The target is a proteophosphoglycan from Salinicola, possibly a single domain of it.

Target sequence: MKLDTLFQQFDGQTIPPLEQWDPPSCGDMDLVIMANGDWVHEGTPIRRPALVSLLSRVLRREADGDYFLVTPGEKLRIRVEDLPLLVTDADPVGADWMATTACGDRVVLDGAHRLSLSLTPGGESLPALPIRHGLQARLHRNLFYRWVETAEQDGDEIGLWSGGIWHCLGRTDDVTP

Starting minibinder sequence: MKFKTEEEYDKANDEMDEFLDKIIEKLENGEEITEEDEKEFLELYKKNPFAKIYRVIYKQILIDNLQ

Predicted complex (target, then binder):
Amino acid sequence: MKLDTLFQQFDGQTIPPLEQWDPPSCGDMDLVIMANGDWVHEGTPIRRPALVSLLSRVLRREADGDYFLVTPGEKLRIRVEDLPLLVTDADPVGADWMATTACGDRVVLDGAHRLSLSLTPGGESLPALPIRHGLQARLHRNLFYRWVETAEQDGDEIGLWSGGIWHCLGRTDDVTP
Amino acid sequence: MKFKTEEEYDKANDEMDEFLDKIIEKLENGEEITEEDEKEFLELYKKNPFAKIYRVIYKQILIDNLQ
């Protein structure tokens, strides 16, 4: 209870500067972040959202593509099936969009948080949104379709403008009528 | 496999939350984490299936308290 209350105020503004930490690897933790956003520890889903949110604050993707839960004294490798974060909602903020992840991150789509296409494990080319510490988010299916419904076209891309820049949702040639 | 019921799952989770709540309360009151507190966590680590993942959070709490 106190743990939930204490960390509900961590919205990414109070997370330690993980990029400055270079601890030794202490092996693997049996934790998988599934493509659907579930966190599965030793084969059992973590059903407490506050715990998932806290763990996401110490998650880092390293340059070789591996993911780690990081503390100053150690880092533990985990597995990620597609992307570690999931954008579940977005709201207009003036002329821009603010995305919200399932773990409570809130970022404005702009130059620092720009959509780009990447392959899913199934080989689909879908948008990804960089959030923090090398972590990217996939768009929840419902949000993706909402944005596509109102997307603009710029050449052979469909997308949207936010933060004064173009964000690609897909390419028209990839969607064959 | 590890849990026969949701109640058993929840009790194991609650046990870890209660330990962390005690640690947080001690730190908020300006108390230091003692050797006895560390021994309590080690006993949980032997028995509680969530202890490995909660250790990550426990270590973070301790570091944040060091500033």

All structures and outcomes described here are model predictions, and none comes from an experiment.

## Mutant 1

Once Y to G at position 9, L to F at 20, I to V at 53 and R to M at 55 are made, the binder is predicted to grip far more loosely than the starting design, which serves as the reference. In the reference, Y9 and L20 of helix 1 rest against target T44 and R47, and target L3, respectively. In helix 3, I53 meets target M29, H41 and L55, and R55 forms a salt bridge with target E74. The mutant cannot be placed reliably. Losing a ring, some hydrophobic bulk and a charge could each contribute.

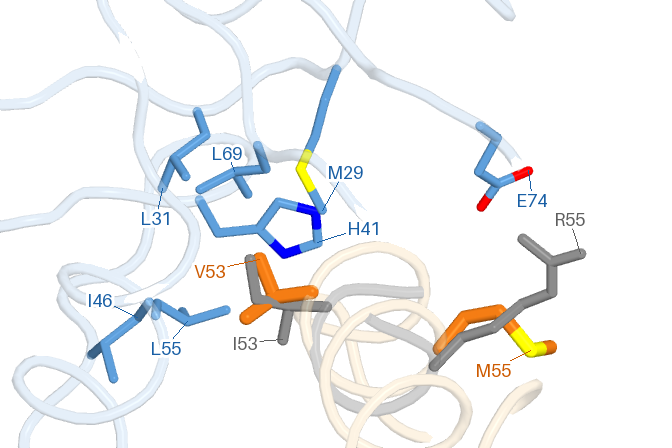
I to V at position 53 and R to M at 55, with old side chains gray, new ones orange and target residues, including M29, L55 and E74, blue. Dashes in these pictures mark polar contacts in a single prediction; the text goes by what most predictions agree on, which may be fewer bonds.

## Mutant 2

With Y to F at position 9, D to P at 17, I to L at 24 and I to L at 53, the mutant's predicted grip is far looser than before. Its binding geometry is uncertain. Three changes are conservative, but the fourth removes the salt bridge from binder D17 to target R48 and puts proline, which cannot donate a backbone hydrogen bond, inside helix 1. This is a plausible cause, though it is not isolated.

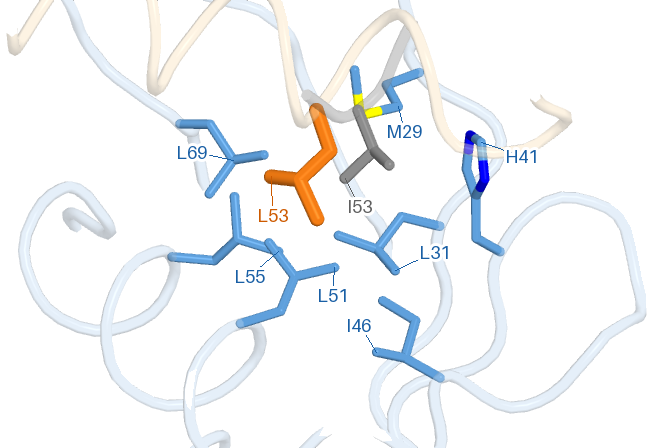
I to L at position 53, overlaid on the reference pose near target M29, H41 and L55.

## Mutant 3

For E to D at position 6, D to N at 10, D to L at 21 and K to Y at 52, the prediction is that binding is sharply down. In the reference, binder E6 pairs with target R47, D10 grazes target R47 and R48, D21 hydrogen bonds to the backbone of target K2, and K52 pairs with target E42. No dependable complex emerges for the mutant. Helix 1 loses two negative charges facing basic residues, which may weaken its attraction.

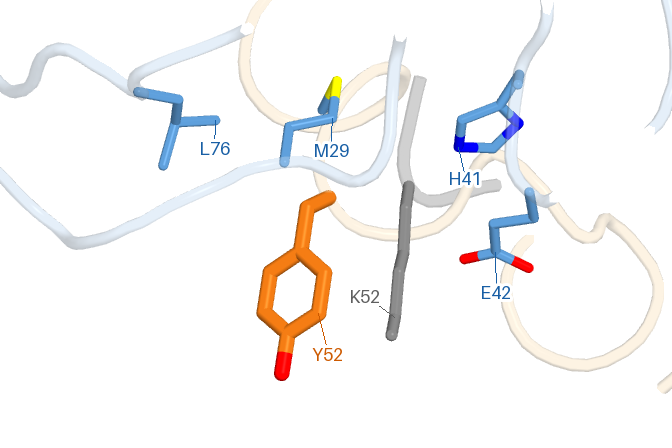
K to Y at position 52, overlaid on the reference pose near target H41 and E42.

## Mutant 4

The binder with N to L at position 13, E to K at 28 and Q to M at 60 is a stronger predicted hit than the reference. In helix 1, L13 lies against target R48 as asparagine did, and K28 gains a faint contact with target Q9. In helix 3, Q60 met only target V58, whereas M60 also reaches F10 and P16. A flexible nonpolar chain probably suits this hydrophobic patch better than an amide, although the credit cannot be divided. All three changes carry forward into the new reference.

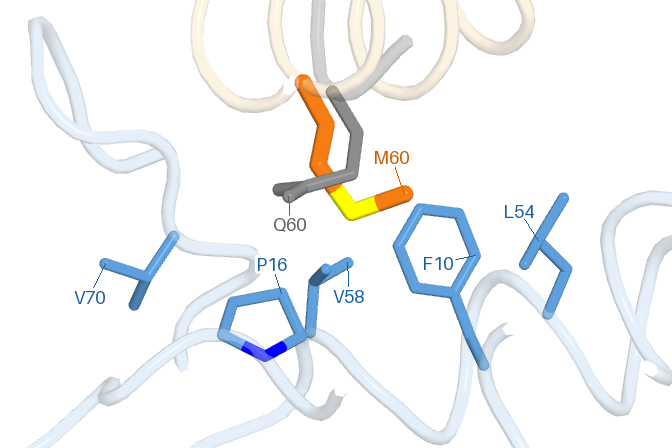
Q to M at position 60, with target F10, P16 and V58.

## Mutant 5

With K to L at position 2, I to Y at 57 and D to E at 64, the binder is predicted to grip much worse. In the loops, L2 gains contact with target E42, and E64 stays against target F10. In helix 3, I57 touched target L54 and L55, but tyrosine keeps only L54. Binder D21 also loses target K2. A bulky ring with a polar tip may fit these leucines poorly.

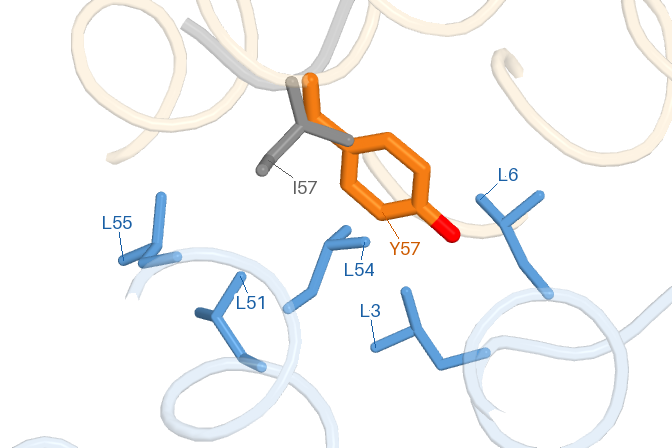
I to Y at position 57, with target L51, L54 and L55.

## Mutant 6

In terms of predicted binding, L to T at position 13, E to D at 25, I to K at 57 and K to Y at 59 make the binder far inferior to the reference. The mutant has no trustworthy placement, so only the old contacts offer clues. Lysine at 57 would bring a charge against target L54 and L55, where burial is probably costly, and tyrosine at 59 cannot keep the salt bridge to target E74.

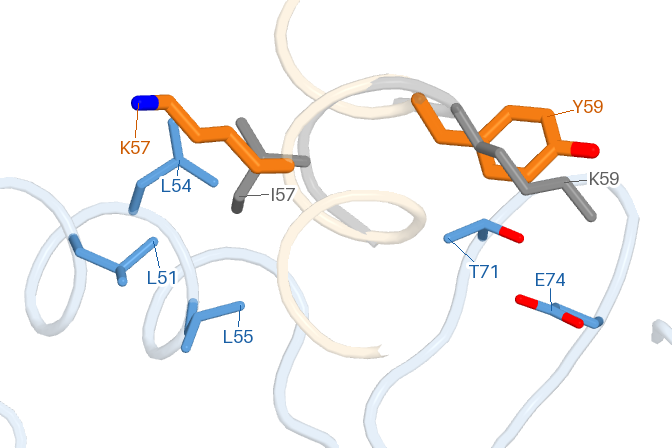
I to K at position 57 and K to Y at 59, with target L54, L55 and E74.

## Mutant 7

Once E to A at position 6, E to R at 25 and I to V at 63 are made, the binder is expected to grip about as tightly as the reference does. Helix 1 gives up salt bridges to target R47 and K2, while V63 in helix 3 keeps target P72 and adds W21. The two bridges seem dispensable, unless the added contact offsets their loss. The reference is retained.

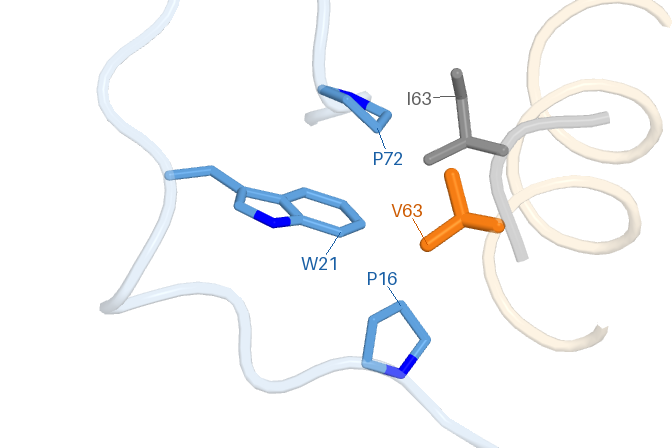
I to V at position 63, with target P16, W21 and P72.

## Mutant 8

After E to A at position 25, Y to M at 54 and M to Y at 60, the modelled grip is looser than before. Binder A25 loses the bridge to target K2, and M54 in helix 3 loses target L51. Y60 keeps methionine's partners and adds target L54, but nearby packing shifts: binder I57 leaves target L55, and I53 trades target L31 for L51. An added contact may be worth little if the rest of the helix sits less well.

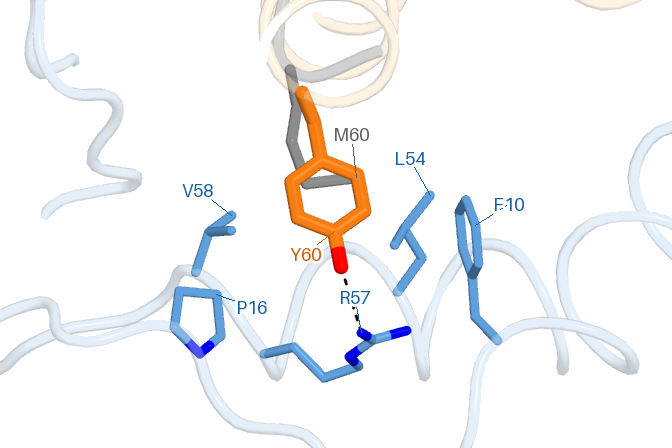
M to Y at position 60, with target F10, P16, L54 and V58.

## Mutant 9

The call for D to E at position 17, L to F at 20, I to V at 53 and K to E at 59 is that predicted binding is down. Binder E17 preserves the bridge to target R48, F20 finds no lasting partner, and V53 exchanges target L31 for L51. E59 hydrogen bonds to target T71 but forfeits the bridge to E74. The charge reversal and the smaller side chain at 53 are both possible causes.

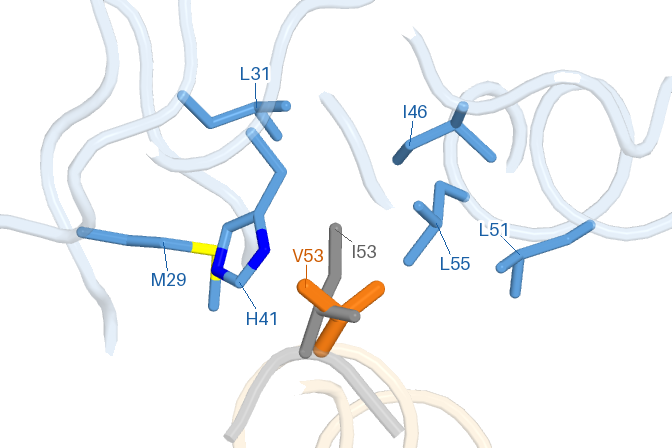
I to V at position 53, with target M29, L31, L51 and L55.

## Mutant 10

The binder with D to Q at position 10, F to Q at 50, I to F at 53 and I to W at 57 is computed to be a far weaker hit than the reference. Its position on the target is unresolved. Binder D10 had bridged to target R48, and loop residue F50 only brushed target H41. The two isoleucines sat against target M29, L31, H41, L54 and L55, a surface that may lack room for two large rings.

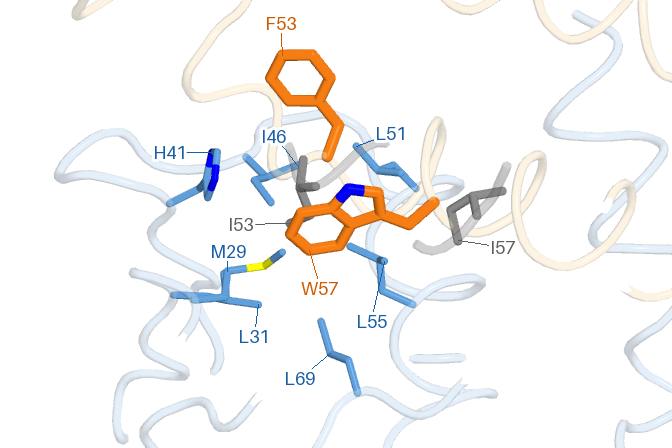
I to F at position 53 and I to W at 57, overlaid on the reference pose near target M29, L31 and L55.

## Mutant 11

With L to V at position 20, Y to W at 54, R to Q at 55 and K to R at 59, the binder is expected to grip much worse. No clear binding arrangement is found. Glutamine removes one of helix 3's two salt bridges to target E74, and tryptophan might crowd target L51. Valine shortens a side chain already marginal against target L3, while arginine preserves the charge at 59. These effects cannot be separated.

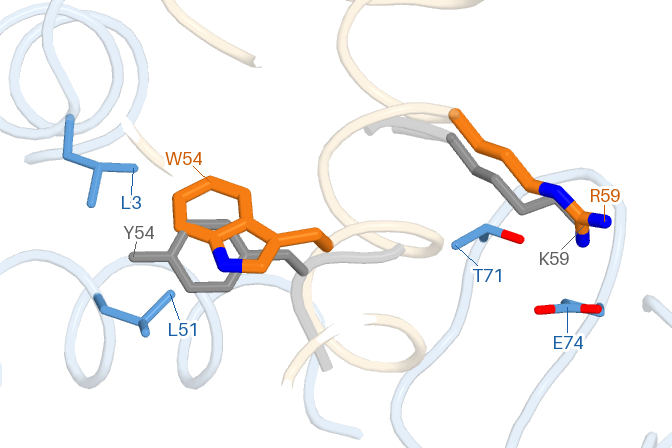
Y to W at position 54 and K to R at 59, with target L51, T71 and E74.

## Mutant 12

For binding the target, D to W at position 14, D to A at 17 and K to L at 59 are predicted to make the binder far inferior to the reference. Each removes a salt bridge: binder D14 and D17, a helical turn apart, both paired with target R48, and K59 paired with target E74. The mutant cannot be positioned with confidence, which suggests that these charges help orient the helices.

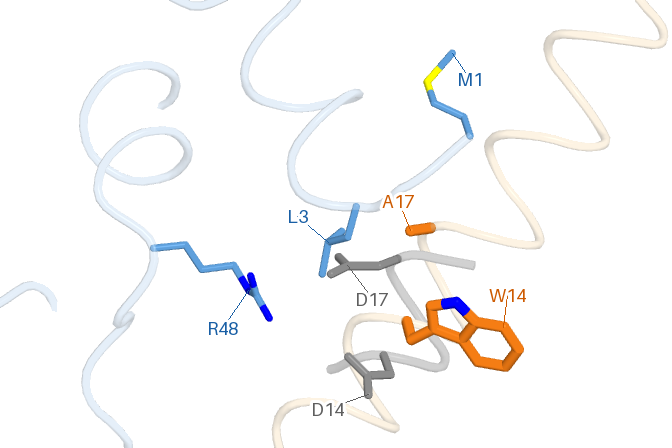
D to W at position 14 and D to A at 17, with target M1, L3 and R48.

## Mutant 13

Once D to K at position 21, E to Y at 25 and K to F at 59 are made, the binder is predicted to grip more loosely than the reference does. Both helix 1 acids had contacted target K2. Now K21 lies against target L6, Y25 has no stable partner, and binder I61 loses target L6. F59 touches target T71 instead of pairing with E74. The new packing apparently does not repay the lost charge complementarity.

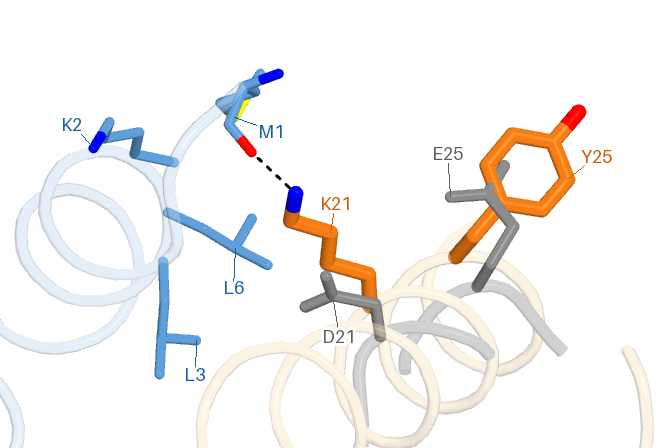
D to K at position 21 and E to Y at 25, with target K2 and L6.

## Mutant 14

With D to W at position 14, D to S at 17 and D to N at 21, the computed grip is far looser than before. Two bridges to target R48 vanish. W14 instead meets target K2 and L3, while S17 and N21 make only glancing contacts. In helix 3, I53, Y54 and I57 lose target L31, L51 and L55, respectively. The helix 1 acids may therefore help hold the hydrophobic face in place too.

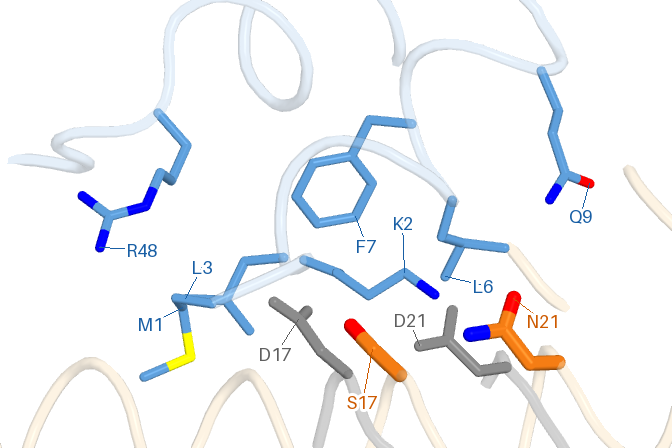
D to S at position 17 and D to N at 21, with target K2, L3, L6 and R48.

## Mutant 15

For F to L at position 50, K to E at 52, I to G at 63 and D to L at 64, the prediction is that binding is sharply up. Loop residue L64 touches target F10 and P16, where aspartate met only F10, and leucine probably suits that nonpolar surface better. In helix 3, E52 replaces faint contacts with a hydrogen bond to target H41, despite the like charge of target E42 nearby. L50 remains a light contact, and binder I53 gains target I46 and L51. On the other side of the balance, G63 only skims target W21 and P72, and binder Y9 loses target T44 and its hydrogen bonds to the target backbone. No single change can be credited, and all four enter the new reference.

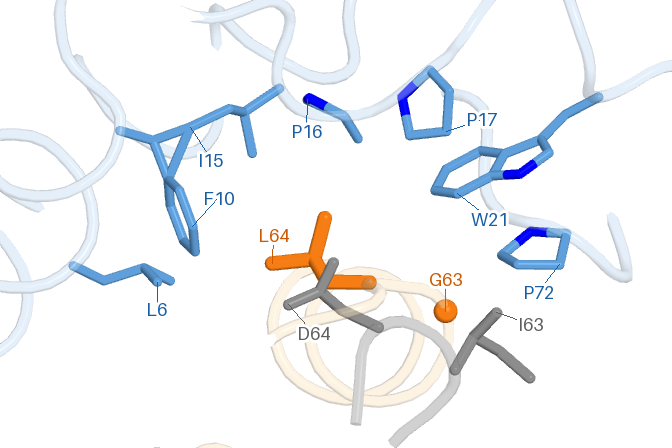
I to G at position 63 and D to L at 64, with target F10, P16, W21 and P72.

## Mutant 16

The binder with D to S at position 17, L to P at 50 and G to A at 63 is a far weaker predicted hit than the reference. S17 loses the bridge to target R48 and close packing with M1 and L3, and P50 no longer brushes target I46 or L51. A63 sits closer to target W21 and P72, and binder E6 and Y9 gain target R47 and H41, respectively, without compensating. The missing acid is a likely cause, though proline may also constrain the loop.

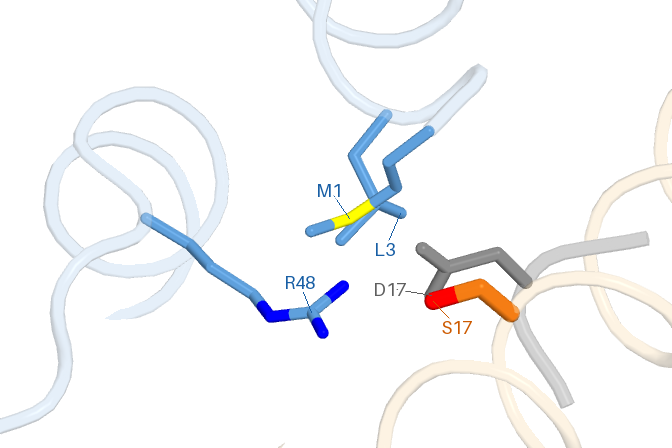
D to S at position 17, with target M1, L3 and R48.

## Final design and target preferences

The best design is mutant 15, which also carries the changes of mutant 4. It is predicted to bind far better than the starting design, and its interface is modelled with confidence.

Final sequence: MKFKTEEEYDKALDEMDEFLDKIIEKLKNGEEITEEDEKEFLELYKKNPLAEIYRVIYKMILGLNLQ

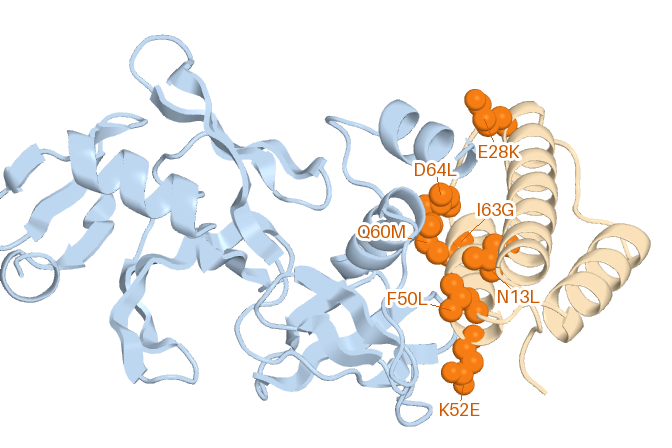
The final complex, with the target pale blue, the binder pale orange and side chains that differ from the start shown as orange spheres.

The predictions favor medium-sized aliphatic side chains on helix 3: I53 against target M29, H41, I46, L51 and L55, and I57 against target L54 and L55, with Y54 alongside on target L51. Nonpolar M60 and L64 extend this face over target F10, P16, W21 and V58, and E52 adds a hydrogen bond to target H41. On helix 1, they favor aspartates at 10, 14 and 17 around target R48, and at 21 beside target K2. They also favor keeping R55 and K59 near target E74 and T71. The acids at binder positions 6 and 25 appear less important.

The changes to avoid are rings or a charge at 57, replacement of I53 or K59, removal of the acids facing target R48, and proline within helix 1. Every mutant carrying one of these is predicted to bind worse, although each has other changes too, so the preference at any single position remains an inference.